Client: My target is a SLAP domain-containing protein from Allobacillus, possibly just one domain: MKVILSIAVGGNKVQQLLYHSAWNKQVDSTLDQQIQKAYIQTRDDEDQVIVPLRQAVNHKGDYLLTVLLHNRKQQTLNLSTVHLSVSSPNFKANQQQFSSAEWSIAPMTSAPWTFIFSQANYSGELTDDVSNLTIDITSFESN

My starting design is a 66-residue minibinder: MEELLRRYKDGLNAFFDEFPNASEDEVEQLADQLYVPMKGRFPEVSADEFHRVFLQAKEEVLRERQ

Predicted structure:
């Protein structure tokens, strides 16, 4: 006989932070420090999937929300299948199907990403303080 | 301003190396992906000017890669 009981130990696989190649050298030093800090503070909290970092409005009036995304699954996260609901006391945004299927995040990988809400999909007044945002994110499985 | 153009071209080339068949819509989304960090680097530049320089960078990169 020998049935050896395995004691559950924290996984050896570590979440990693990888920037998409188009982002890699373009991130300003302040944003890079912000991403690194957010990653360190949240990488081990498996319930934390999305961390807001910045927001802006582009030349067309679209709302841009820059986040740190944590893909905590063993499968690729397709960013075109994400539904995002964002709110604060004076602001609401809600949108699906943000991009084509070309954008994705590898398994067990965190990356910065910008979600683009068309002008029809948000209302209210932006503040500079993204810490007041409530964010609900879901994703559809992609084949 | 020459640095902004260079940075946009660097980002576009990295993107096309990974996605050589990207659609026009995907390229336009790249503009918005890059806008946030570029705004941080060049806080004095307007949103319209960022867009104009991105379009110039796109035209130059596409020409150079053909």
């Amino acid at each position: 006989m020998k049935v050896i009981l395995s004691i559950a130990v924290g996984g050896n696989k570590v979440q990693q932070l990888l920037y998409h190649s188009a982002w890699n050298k373009q991130v300003d030093s302040t944003l890079d420090q912000q991403i690194q800090k957010a990653y360190i503070q949240t990488r081990d909290d498996e319930d934390q999937v999305i961390v807001p970092l910045r927001q802006a409005v582009n030349h067309k009036g679209d709302y841009l929300l820059t986040v740190l995304l944590h893909n905590r699954k063993q499968q690729t996260l397709n960013l075109s299948t994400v539904h995002l609901s964002v709110s604060s006391p004076n602001f609401k945004a809600n949108q699906q199907q943000f991009s084509s299927a070309e954008w994705s995040i590898a398994p067990m990988t965190s990356a910065p990403w910008t979600f683009i809400f068309s002008q029809a999909n948000y209302s209210g007044e932006l503040t500079d303080d993204v810490s007041n945002l409530t964010i609900d994110i879901t994703s559809f499985e992609s084949n | 301003m020459e640095e902004l153009l260079r940075r946009y071209k660097d980002g576009l080339n990295a993107f096309f190396d990974e996605f050589p068949n990207a659609s026009e819509d995907e390229v336009e989304q790249l503009a918005d992906q890059l806008y946030v960090p570029m705004k941080g680097r060049f806080p004095e530049v307007s949103a319209d000017e960022f867009h104009r320089v991105f379009l110039q960078a796109k035209e130059e990169v596409l020409r150079e890669r053909q």

Where does it sit?

Consultant: Its second helix lies across target strand residues, including Arg54, Leu64 and Thr114, and the target loop around Trp23 to Asp28. Helices 1 and 3 add flanking contacts. Every structure and effect on binding here is a prediction, untested by any assay.

Client: What does the first trial, Leu30Glu/Gln33His, do?

Consultant: The predicted effect is positive, making this the parent, the design that further swaps build on. In helix 2, His33 keeps glutamine's contacts with target Trp113 and Thr114 but loses its hydrogen bond to Trp23. Glu30 only grazes target Trp103, where leucine packed. Binder Glu26 no longer sits near the like-charged target Glu102, which may help, but neither swap can be credited alone.

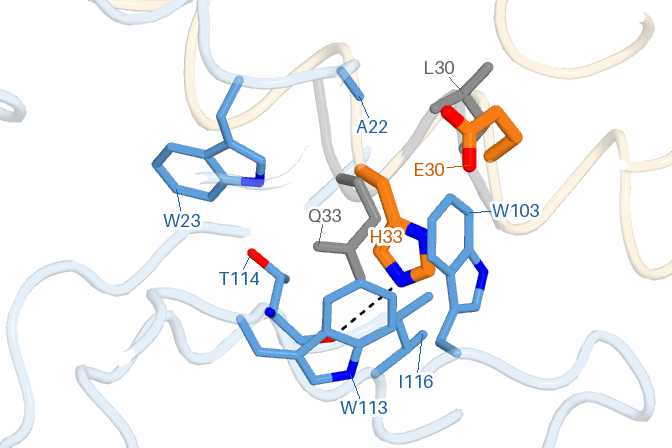
Leu30Glu/Gln33His near target Trp23, Trp103, Trp113 and Thr114, with old side chains gray, new ones orange and target residues blue. In every panel, a dashed line is a polar contact in that particular model; the discussion ignores those that don't recur across predictions.

Client: And Arg41Asn, further along helix 2?

Consultant: It is predicted to be neutral, so the parent stays. Asparagine retains the hydrogen bond to target Gln26's backbone and the contact with Asp28. The lost bond to target Val27 seems dispensable.

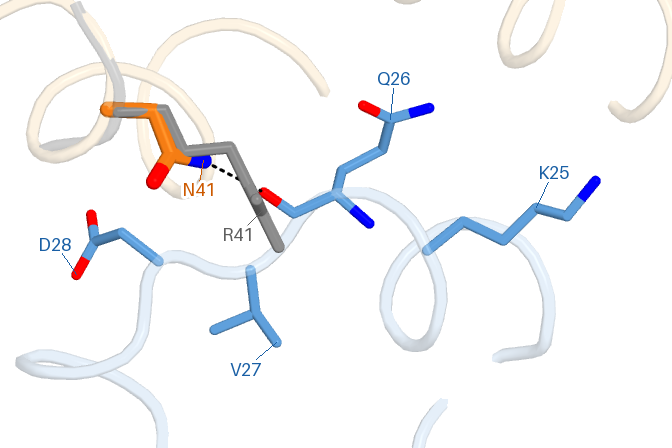
Arg41Asn beside target Gln26, Val27 and Asp28.

Client: What about Glu26His, early in that helix?

Consultant: That variant is less likely to bind, by the model, and is dropped. Glutamate hydrogen-bonds to target Ser100 and the backbone there and at Ala101. Histidine engages target Glu102 and Trp103 instead, apparently a poor trade.

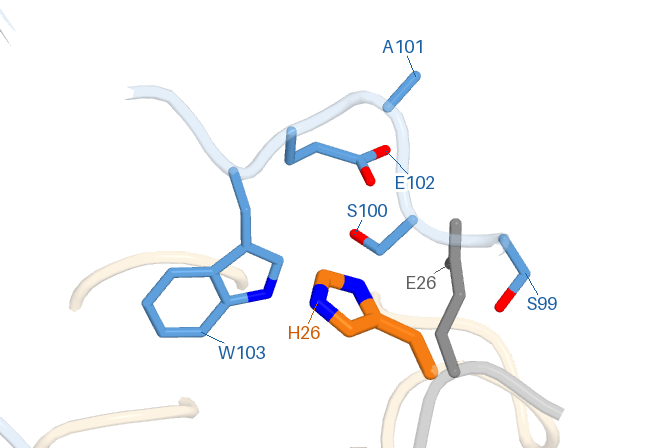
Glu26His by the target stretch from Ser99 to Trp103.

Client: How does Pro37Asn fare?

Consultant: It is superior by the score and becomes the parent. Both residues rest against target Trp23 and Val27 and make a backbone hydrogen bond with Asp28, so those contacts don't explain the gain. Removing proline may relax helix 2, where Leu34 now reaches target Gln26 and Val36 reaches target Thr114.

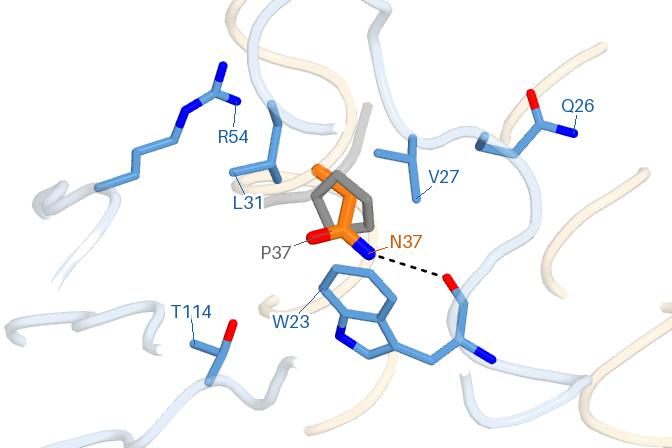
Pro37Asn near target Trp23 and Val27.

Client: And Tyr35Ser/Lys39Met, both in helix 2?

Consultant: Together they are predicted to be neutral, and neither is kept. Serine gives up tyrosine's hydrogen bond to target Val57's backbone and most of its packing against Asn58 and Leu64. Methionine adds target Arg54 to lysine's contact with Ala56. A loss and a gain may cancel.

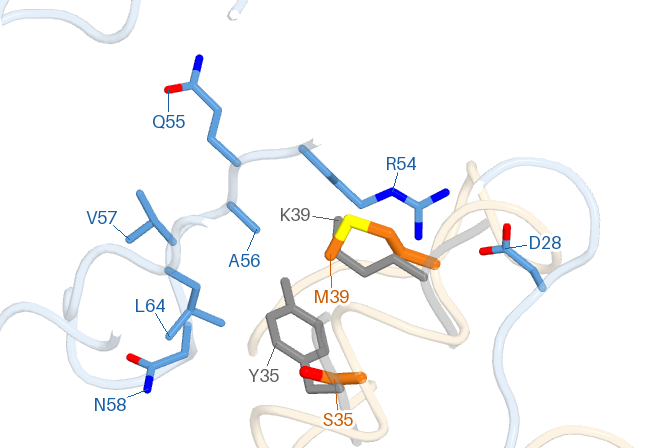
Tyr35Ser/Lys39Met with target Arg54, Ala56, Val57 and Leu64.

Client: What happens with Asn37Phe?

Consultant: It is level with the parent by the score, so Asn37 stays. The ring preserves the contacts with target Trp23 and Val27 and extends to Leu31. There appears to be room for bulk, but little reward.

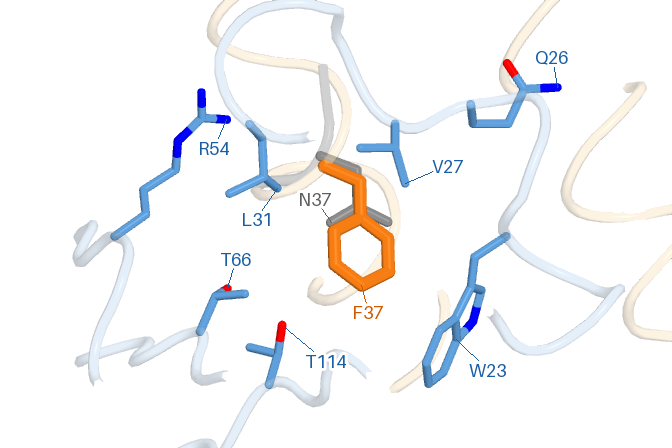
Asn37Phe among target Trp23, Val27 and Leu31.

Client: What about Asp10Leu, in helix 1?

Consultant: It is predicted to be strongly deleterious and is rejected. Aspartate only brushes target Gln26, and the variant cannot be placed reliably, so contacts offer no explanation. Perhaps this position needs a polar side chain.

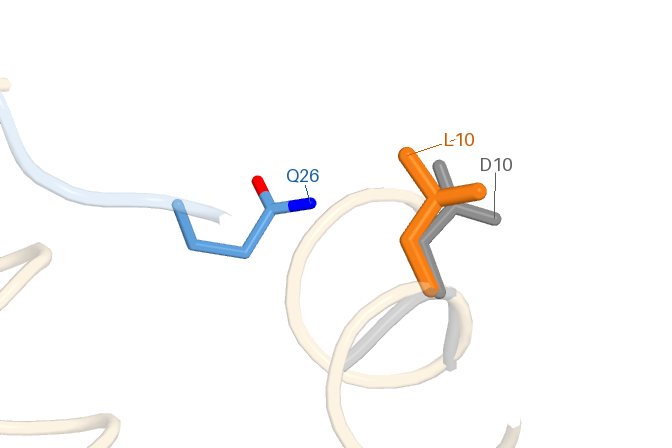
Asp10Leu near target Gln26, with the variant laid onto the parent's pose.

Client: And Arg41Val?

Consultant: This design is more likely to bind, by the model, and takes over as parent. Arginine by now merely leans on target Asp28, as valine does. The gain may arise elsewhere: binder Glu18 forms a salt bridge with target Lys25, while binder Phe19 and His33 both reach target Ala22.

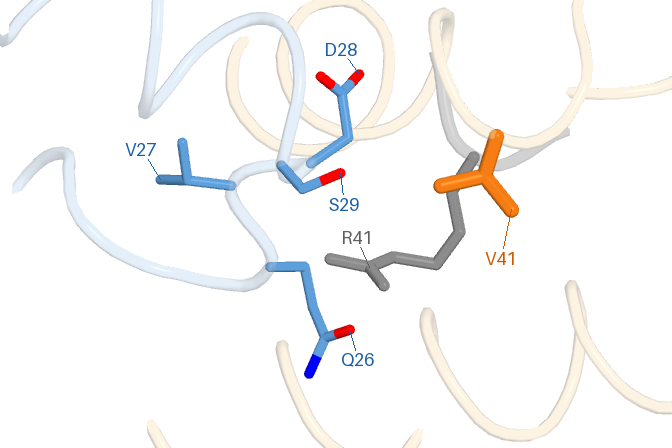
Arg41Val next to target Val27 and Asp28.

Client: How does Asp32Val compare?

Consultant: It is far inferior by the score, so Asp32 stays. From mid-helix 2, aspartate hydrogen-bonds to target Asn58 and lies against Leu64 and Ile116, despite the nearby negative charge of target Asp62. Valine's side chain cannot make that bond, which may be why the binder shifts to another pose, with Val32 skimming target Ile7.

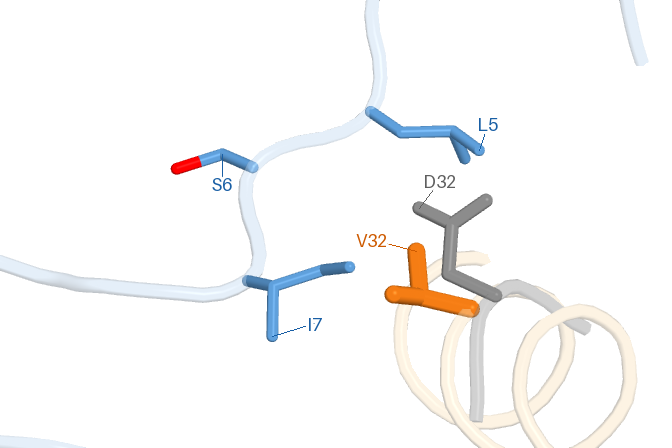
Asp32Val near target Leu5, Ser6 and Ile7, with the parent laid onto the new pose.

Client: What does Gly40Val do?

Consultant: The predicted effect is strongly negative, and the parent stands. Glycine's backbone, in helix 2, hydrogen-bonds to target Asp28. Valine meets target Arg54 instead, and binder Arg7 loses target Gln26. A branched side chain probably prevents the close approach that glycine allows.

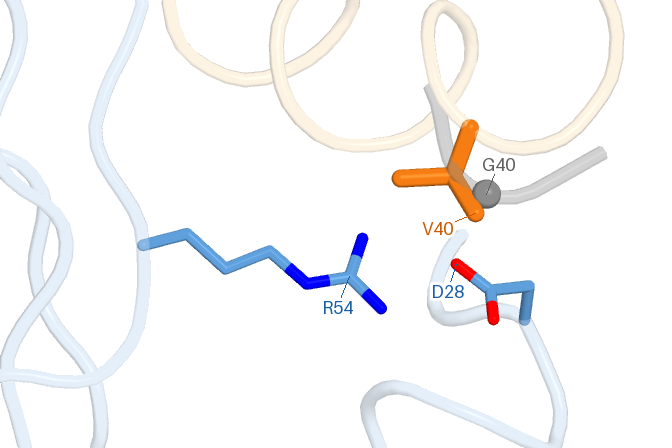
Gly40Val with target Asp28 and Arg54.

Client: And Val36Asp/Ala47Leu?

Consultant: The pair is much less likely to bind, by the model, and is discarded. Val36 sits against target Arg54 and Thr114, and Ala47, in helix 3, against target Asn58. The variant adopts a different pose where neither replacement makes substantial contact. Burying a charge or crowding helix 3 could be responsible.

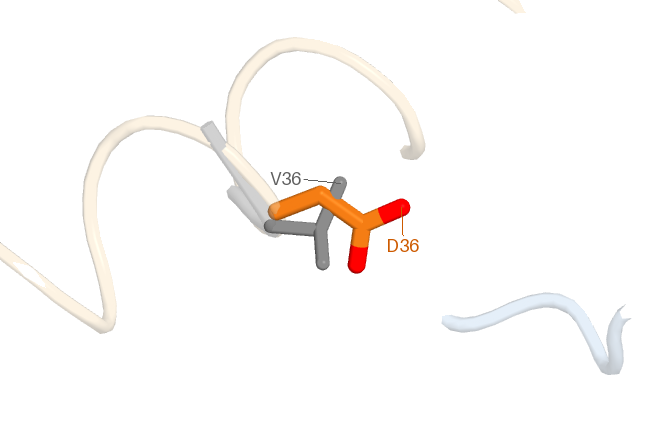
Val36Asp, with the parent laid onto the new pose and no target residue close enough to draw.

Client: What about Phe19Trp, in the loop after helix 1?

Consultant: It is inferior by the score and isn't kept. Tryptophan retains target Ala22 and Trp103 and adds His20, but binder Glu18's salt bridge and Arg7's hydrogen bond disappear. The larger ring may nudge helix 1 aside.

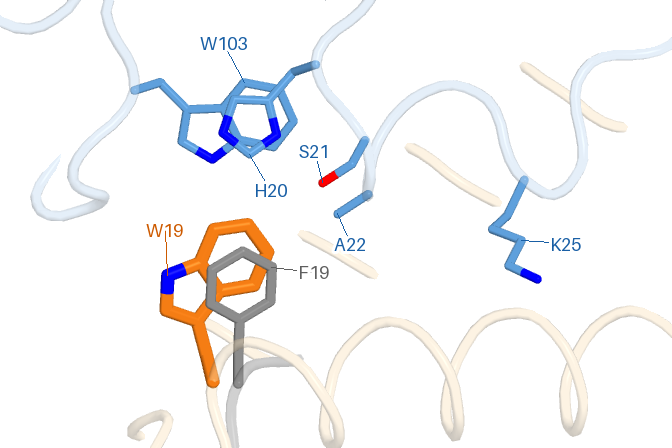
Phe19Trp among target His20, Ala22 and Trp103.

Client: How does the trial of Arg7Gln/Gln29Glu go?

Consultant: The predicted effect is negative, leaving the parent unchanged. Arg7 hydrogen-bonds to target Gln26, and Gln29, in helix 2, to target Ser99. Both replacements barely reach those partners, so either lost bond could matter.

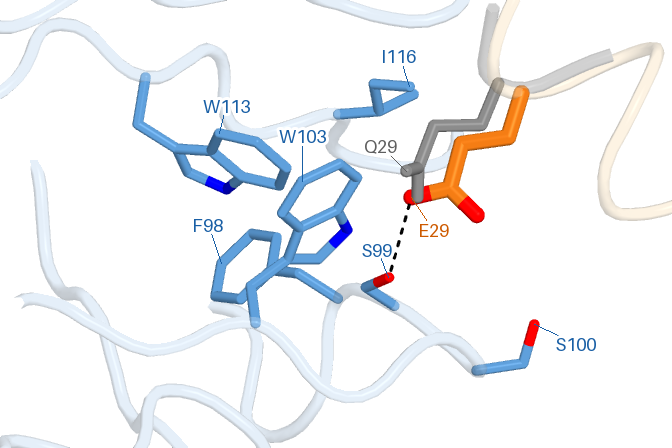
Gln29Glu near target Ser99 and Ile116.

Client: And Leu34Ser/Lys39His, in helix 2?

Consultant: They are predicted to be highly deleterious together and are dropped. Serine trades leucine's packing against target Lys25 and Gln26 for a hydrogen bond to Gln26, while histidine loses lysine's contact with target Ala56. Binder Arg7 and Glu18 also lose bonds to the target loop. The blame can't be divided.

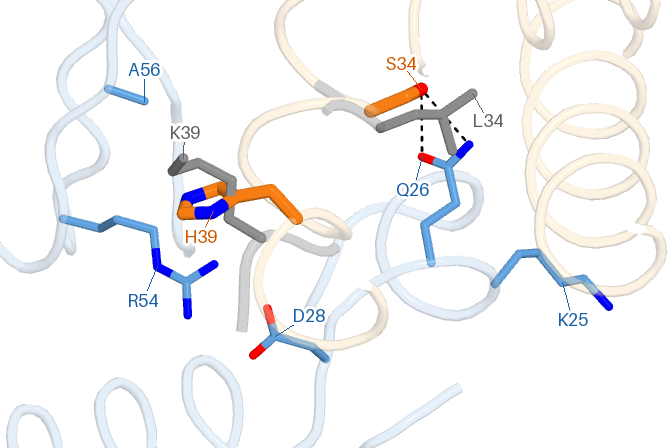
Leu34Ser/Lys39His with target Lys25, Gln26, Arg54 and Ala56.

Client: What about Asp48Leu, in helix 3?

Consultant: It is about as likely to bind as the parent, by the model, and isn't adopted. Either side chain only grazes target His59, suggesting a peripheral position.

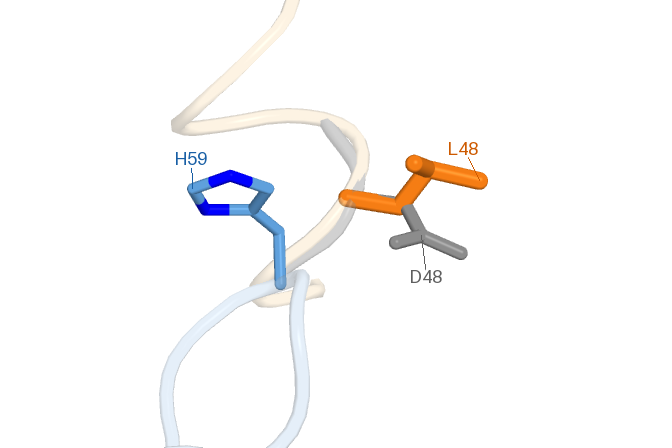
Asp48Leu beside target His59.

Client: How does Asp32Gly fare?

Consultant: The predicted effect is large and negative, so aspartate remains. Glycine has no side chain to engage target Asn58, Leu64 or Ile116, and the binder relocates, leaving Gly32 loosely near target Val3 and Ile4. As with valine, the missing hydrogen bond is a plausible cause.

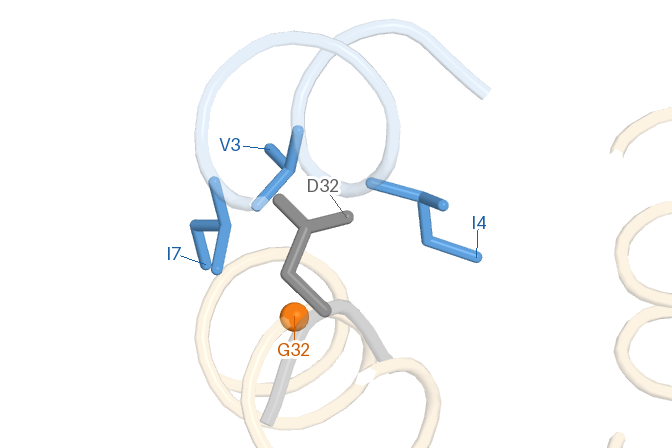
Asp32Gly near target Val3, Ile4 and Ile7, with the parent laid onto the new pose.

Client: And Glu18Ile, in helix 1?

Consultant: It is predicted to be deleterious and is set aside. Glutamate hydrogen-bonds to target Ser21 and pairs with Lys25. Isoleucine can do neither, and in a changed pose it lies against target Lys37, Ile40 and Gln41. Those polar links probably help position the binder.

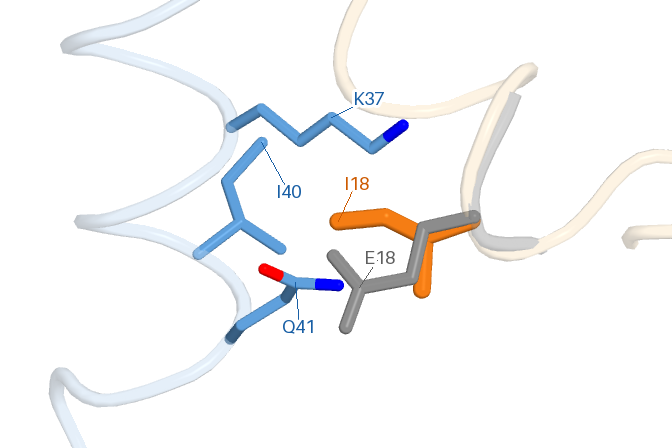
Glu18Ile near target Lys37, Ile40 and Gln41, with the parent laid onto the new pose.

Client: Which design ranks highest overall?

Consultant: The one carrying Leu30Glu/Gln33His/Pro37Asn/Arg41Val. It is far superior to the start by the score, with a confidently predicted interface. Its sequence is: MEELLRRYKDGLNAFFDEFPNASEDEVEQEADHLYVNMKGVFPEVSADEFHRVFLQAKEEVLRERQ

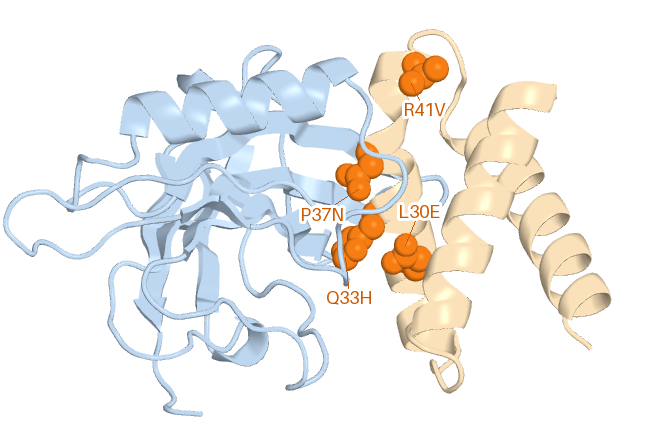
The final complex, with the target pale blue, the binder pale orange and side chains differing from the start as orange spheres.

Client: So what does this target want from a binder?

Consultant: The predictions favor an interface carried by helix 2. That means a hydrogen-bonding aspartate at 32 facing target Asn58, and glycine at 40 against target Asp28. His33, introduced alongside Glu30, lies against target Trp23 and Trp113. Position 37 takes asparagine or phenylalanine over proline, 41 favors valine over arginine, and 26 glutamate over histidine. Hydrophobic Leu34 and Val36 look worth keeping, though that evidence comes from paired swaps.

Outside that helix, they favor glutamate at 18 for target Ser21 and Lys25, phenylalanine at 19 for target Ala22 and Trp103, and retaining the hydrogen bonds of binder Arg7 and, in helix 2, Gln29. They disfavor hydrophobic replacements at binder positions 10, 18 and 32, and added bulk at 19 or 40.